Interviewer: What is the target?

Designer: An RNA polymerase sigma factor from an Acidobacteriota bacterium, possibly just one domain of it. Sigma factors guide RNA polymerase to promoters.

Interviewer: Here is the target sequence: MQIIGDSRQKEFEQLALIHLRALLRAAVRLARDVAIAEDLVQDAMLRAWRHFDRFQPGTNCKAWLFRIMLNCWTTRHQQIRQEAIQFFPEQYAENSDGERRPPTRFTAEEIQNSIDLLNEEYRTVLLLFAVEGFSCKEIAEILGIPIGTVMSRLSRARTMVKTDLSKREARYMKAKARL

And here is the starting design, a 94-residue minibinder: SPNRPPTPADLEAIRDGMRFINNAPILFNAGLLPKEATARIIKDYLKDIDNIKVLEEIFEEVKEQVEEMDNPKLAKKQLKILDKVEKELIEELQ

Folding the sequences together gives this model.
Amino acid sequence: MQIIGDSRQKEFEQLALIHLRALLRAAVRLARDVAIAEDLVQDAMLRAWRHFDRFQPGTNCKAWLFRIMLNCWTTRHQQIRQEAIQFFPEQYAENSDGERRPPTRFTAEEIQNSIDLLNEEYRTVLLLFAVEGFSCKEIAEILGIPIGTVMSRLSRARTMVKTDLSKREARYMKAKARL
Amino acid sequence: SPNRPPTPADLEAIRDGMRFINNAPILFNAGLLPKEATARIIKDYLKDIDNIKVLEEIFEEVKEQVEEMDNPKLAKKQLKILDKVEKELIEELQ
């Protein structure tokens, strides 16, 4: 571990720690588990501290931190991939909450479930674009993939979510027609 | 009372609200939902919250996240939606 002087430590705190909430928010969406997300962010911040002398001043620190965190995430899941790569089986919410009827369109829960059905690579691109607002060029740099791959993954993610939500609407309309 | 101090149940509602409120804006930002549907989904999710301070805290946190986006034009569009929904929810409690 390199010893960093007092002014360098303050620079890291000022540039990097302001993004902690954004990193944690994204980690929760990636891991879908708060404890795993907190551990991931902690590991990412320790790595960022260790390599802070490699950060180019005047460049996008948030993107640099996201690249570190996503590298940590990828490394953790290259060993054993039981839950992270395949499309999860569709699962319809049991209507045990009772009072809330399916709306005229979609509930927030139905949207979350549709996003959760995406494979990690598609979900990651969608979240970086739609939640964090990174451009496709920035996403390509963060993930270390060609921009064309980013654009195709984003297009596929949109199509998969649209298809899933259309299926949910069709089942609602079929059930309503039987009344 | 809508002005009561938050209870432990209210604090859990804040955590859940912050988790789910952004899902409709994700689809709006991806071009899959129009503005009106986005607003309706957010409002429907939060309509059962009857504490003004809880609503204000949820919207403050979510707006802060939106302001951190690397896309100012898209952030501005989302903030308008969030402001409208927040005003409507609070007015219904007063």

What is the site like?

Designer: It combines helices and loops, with a mix of charged and hydrophobic side chains. All the structures and binding effects here are computed predictions and may be mistaken. We compare each variant with the baseline, the best design so far. For now that is the starting design, which has no reliable placement on the target.

Interviewer: Would a variant with Q65F and E68K, both in the binder's third helix, outcompete the baseline?

Designer: No, it is predicted to lose. It adds an aromatic ring and reverses a charge, but neither design settles into a dependable pose, so I can't blame a particular contact or mutation.

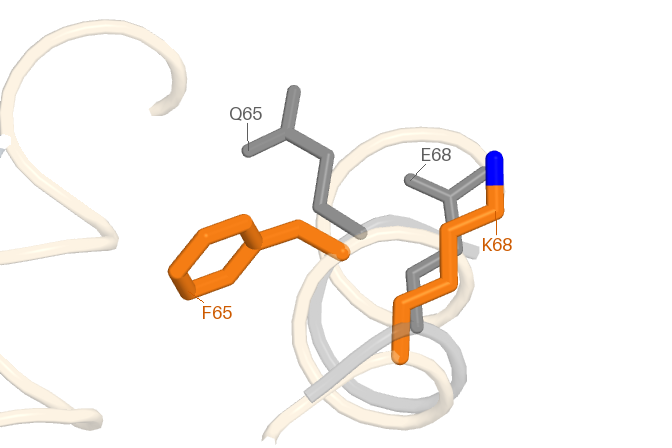
E68K and Q65F, with the old binder overlaid on the new pose and no target residue near enough to draw; close-ups show old side chains in gray, new ones in orange and target residues in blue. Only one of the repeated predictions is pictured each time, with dashes for its possible hydrogen bonds; the text goes by what most predictions agree on, which may be fewer bonds.

Interviewer: Would ordering E68M give me a better binder?

Designer: No, a worse one, by prediction. Methionine replaces an acid with a flexible hydrophobic chain. The lost charge may matter, but the pose remains uncertain.

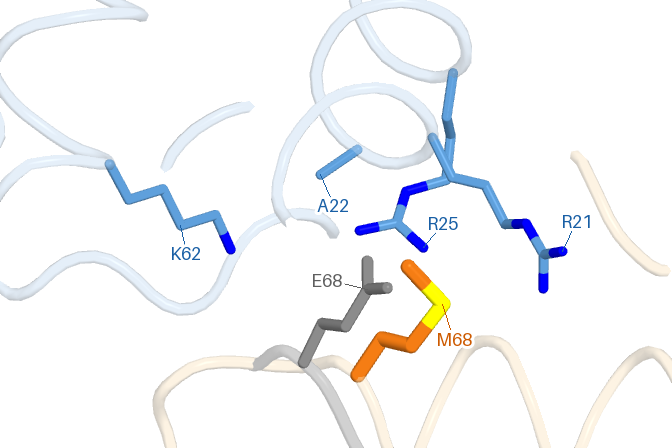
E68M with target residues R21, A22, R25 and K62.

Interviewer: Does A30R, in the binder's first helix, improve or worsen binding?

Designer: It is expected to worsen it. A small side chain becomes long and positive, though there are no trustworthy contacts to show why that hurts.

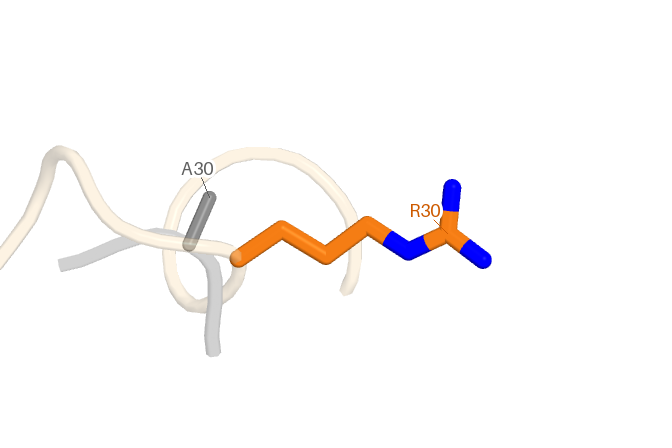
A30R, with the old binder overlaid on the new pose and no target residue within drawing range.

Interviewer: Sort M69W into a bin: stronger binder, weaker binder or no change.

Designer: Weaker, as modelled. Tryptophan puts a large, rigid ring in the loop after the third helix. It may be harder to accommodate than methionine, but the placement is too uncertain to tell.

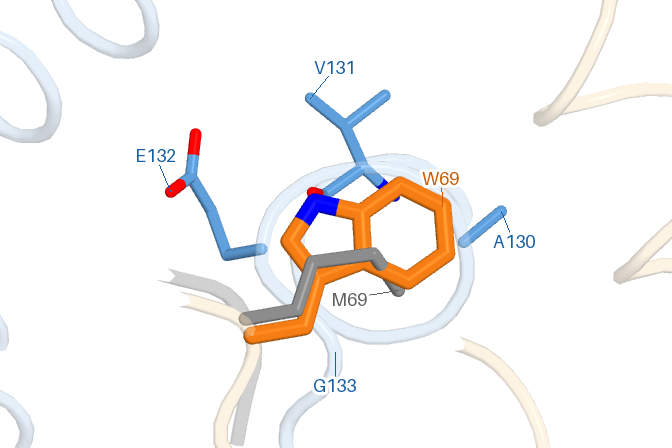
M69W with target residues A130, V131, E132 and G133.

Interviewer: Explain what D16R with A30K does to binding.

Designer: The pair impairs predicted binding. Both make the first helix more positive, and the pose is still unresolved. Both variants with a long, basic residue at binder position 30 lose, though here D16R could also be responsible.

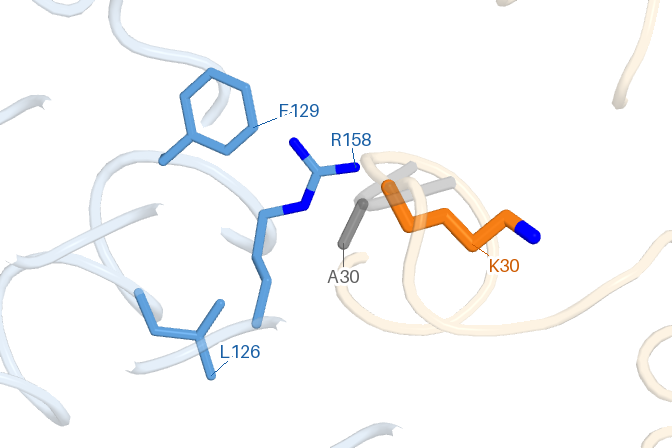
A30K with target residues L126, F129 and R158.

Interviewer: Would E68K alone beat the baseline?

Designer: No, the prediction has it losing. Again I have no reliable contacts, but losses with both methionine and lysine suggest that the binder's glutamate is useful here.

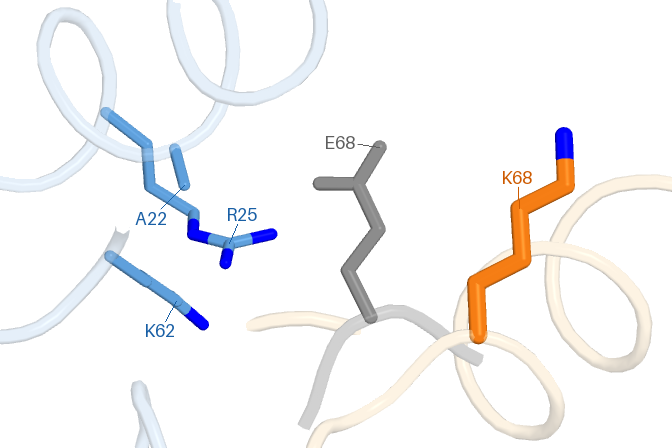
E68K with target residues A22, R25 and K62.

Interviewer: If I order D44Q with L74E, do I get a better binder?

Designer: No, expect a worse one. The second helix loses an acid, and the fourth gains one in place of leucine. With no credible pose, the cause stays open.

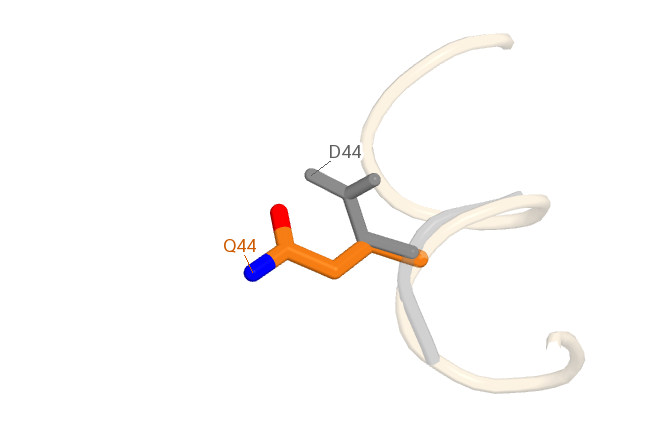
D44Q, with the old binder overlaid on the new pose and no target residue close enough to show.

Interviewer: Can you tell me whether E61W helps or harms binding?

Designer: It harms predicted binding. The third helix trades a negative charge for aromatic bulk, without gaining any well-defined contact.

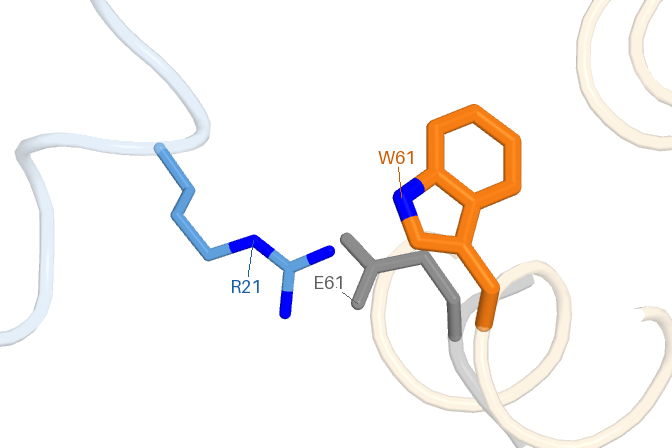
E61W with target residue R21.

Interviewer: Which bin takes N22D with Q65W: stronger, weaker or unchanged?

Designer: Weaker, in the prediction. The first helix gains an acid and the third a large ring. The pose stays doubtful, and I can't separate the two effects.

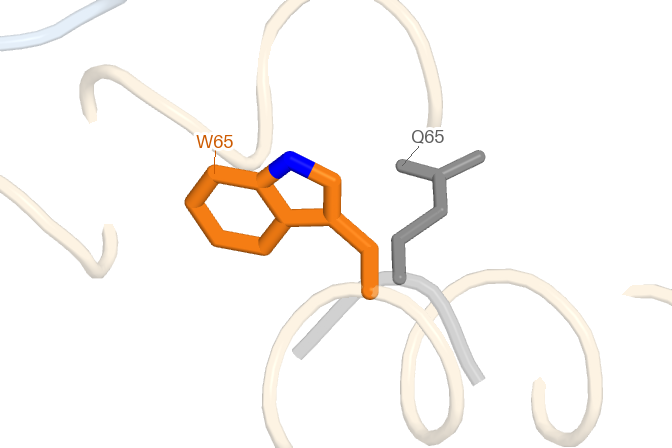
Q65W, with the old binder overlaid on the new pose and no target residue drawn nearby.

Interviewer: What do N23L and Q65N do to binding?

Designer: Together they are predicted to impair it. Leucine removes a hydrogen-bonding amide from the first helix, and asparagine shortens one in the third. No settled pose shows whether either matters.

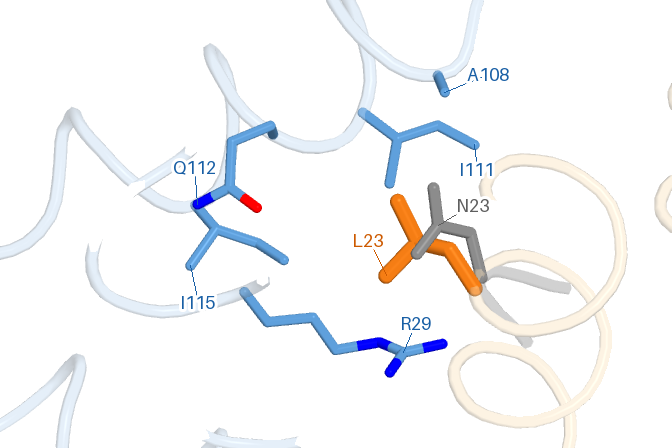
N23L with target residues R29, A108, I111, Q112 and I115.

Interviewer: Would D70Q, in the loop after the third helix, outcompete the baseline?

Designer: Yes, it is predicted to win, and it becomes the baseline. There is now a credible pose. The binder's Q70 rests against target G133 and F134, and forms a backbone-to-backbone hydrogen bond with target E132. Aspartate could make that bond too, so I infer that removing a negative charge near E132, or lengthening the side chain, helps the loop settle.

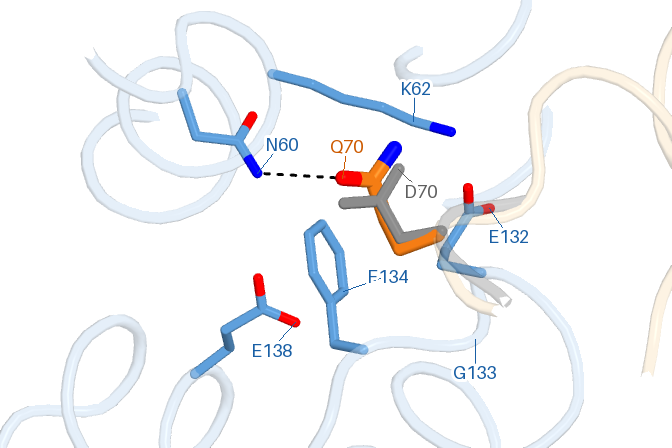
D70Q with target residues N60, K62, E132, G133, F134 and E138.

Interviewer: Would adding I41L and E64V buy me a better binder?

Designer: No, an equivalent one, as computed, so neither is kept. In the second helix, I41 packs against target F106, A108 and I111, whereas leucine only grazes R105 and F106. In the third, E64 forms a salt bridge with target R21, which valine merely brushes.

Elsewhere, binder F20 gains packing with target T107 and binder L27 with L165, while binder N22 gains a backbone hydrogen bond to R29. Binder N23, I26 and Y45 lose their packing with target Q112, L126 and A108, respectively. The gains and losses may simply cancel.

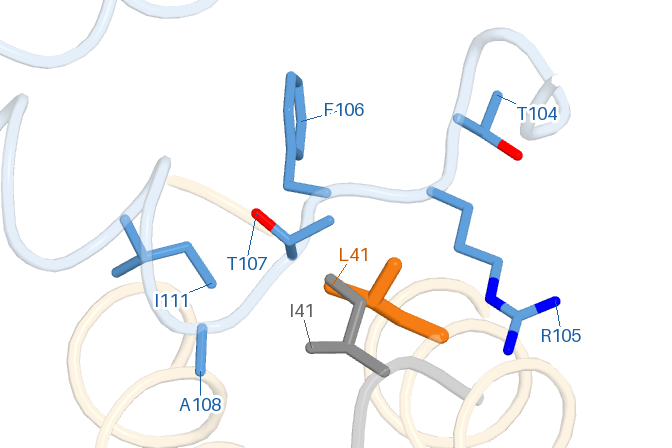
I41L with target residues T104, R105, F106, T107, A108 and I111.

Interviewer: Do E12A and D16N improve or worsen binding?

Designer: They improve predicted binding, and both join D70Q in the baseline. Neither first-helix position touches the target consistently, before or after. Binder F20 gains packing with target Q112, while binder N23 loses its hydrogen bond to R29, which hardly explains the result. Removing two acids could help through overall charge or helix stability, but I can't credit either mutation alone.

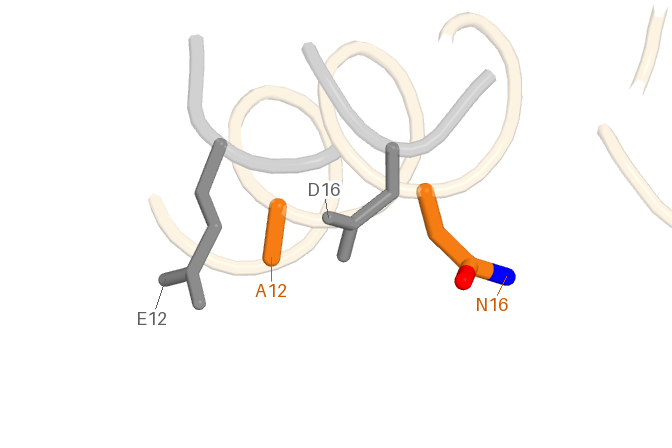
E12A and D16N, with no target residue near enough to draw.

Interviewer: Sort P25F, also in the first helix: stronger, weaker or no change?

Designer: Much stronger, by prediction, and it is carried forward. Neither proline nor phenylalanine here makes lasting contact with the target, but the neighbours shift. Binder R19 gains a salt bridge with target E109, F20 moves its packing from target Q112 to T107, and N23 recovers its hydrogen bond to target R29. Packing is lost between binder N23 and target Q112, and between binder Y45 and target A108.

Proline lacks the backbone hydrogen that a helix normally uses for bonding. Replacing it may let this helix present its side chains better, although phenylalanine could also help within the binder's own fold.

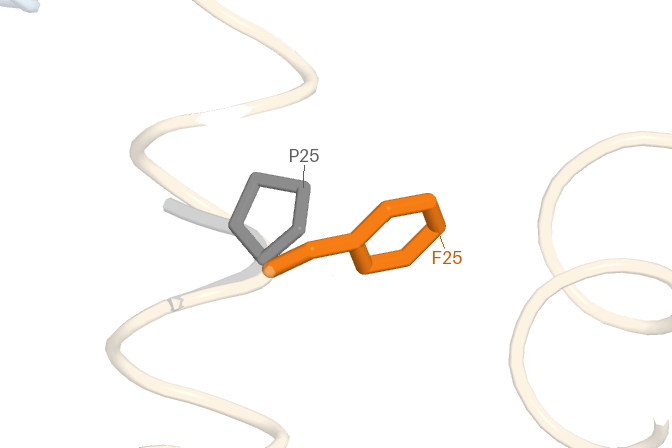
P25F, with no target residue within drawing range.

Interviewer: Explain what Y45I with E68K does to binding on this baseline.

Designer: It severely impairs predicted binding, so the baseline stays. In the second helix, Y45 only skims target T104, while isoleucine packs against A108. Binder E68 forms salt bridges with target R21 and R25. Lysine loses both, keeping just the backbone hydrogen bond to K62.

Binder R19 also loses its bridge to target E109, F20 its packing with T107, and N23 its hydrogen bond to the A108 backbone. New packing by binder N23 on target Q112 and I26 on L126, plus a hydrogen bond from binder Q65 to R25, evidently doesn't compensate. A positive charge facing two arginines is the likely problem, consistent with the earlier E68K loss, but Y45I may contribute.

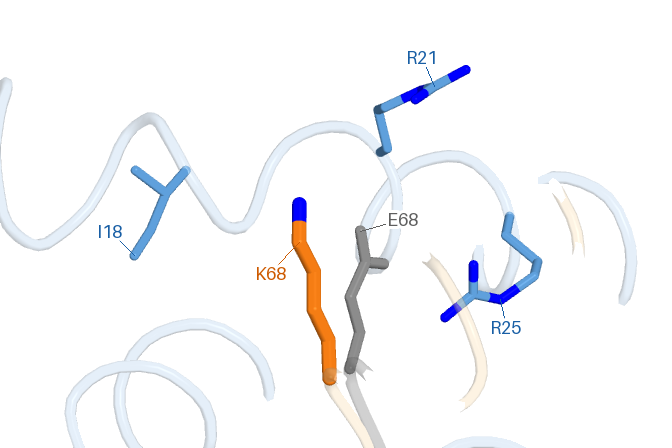
E68K with target residues I18, R21 and R25.

Interviewer: Which design is best overall?

Designer: The one carrying E12A, D16N, P25F and D70Q. It has a confidently modelled interface and is predicted to bind far better than the start: SPNRPPTPADLAAIRNGMRFINNAFILFNAGLLPKEATARIIKDYLKDIDNIKVLEEIFEEVKEQVEEMQNPKLAKKQLKILDKVEKELIEELQ

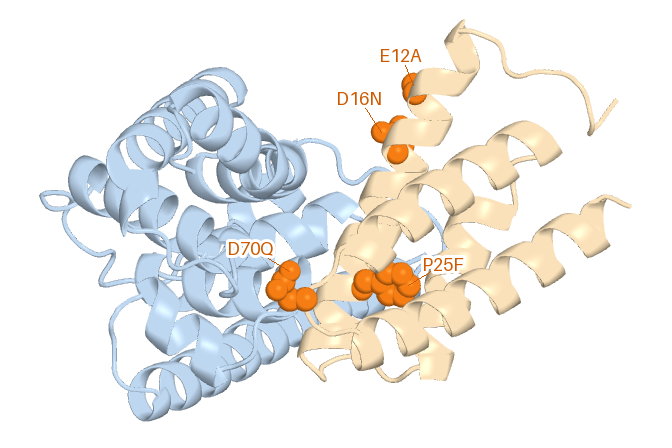
The final complex, with the target pale blue, the binder pale orange and side chains that differ from the start as orange spheres.

Interviewer: What does this target want from a binder?

Designer: The predictions favor two binding patches. Along the binder's first helix, basic R19 pairs with target E109, while the N23 amide hydrogen-bonds to R29 and the A108 backbone, and N29 to the A130 backbone. Hydrophobic side chains supply packing: binder F20 against target T107 and A108, I26 against I115 and V131, and L27 against I111 and L165. Just beyond the helix, binder L32 meets target R158, V161 and K162.

In the second patch, they favor an acid at binder position 68, facing target R21 and R25, with binder Q65 also resting on R25. The binder's M69, Q70 and N71 lie along target E132 to F134, with neutral glutamine preferred to aspartate at 70. Away from direct contact, they favor phenylalanine over proline at binder position 25, and A12 with N16 as a pair.

They argue against lysine or methionine at binder position 68, tryptophan at 61 or 69, and long basic residues at 30, whose backbone bonds to target R158 in the final model. Most of those warnings come from designs with uncertain poses, so their structural explanations remain tentative.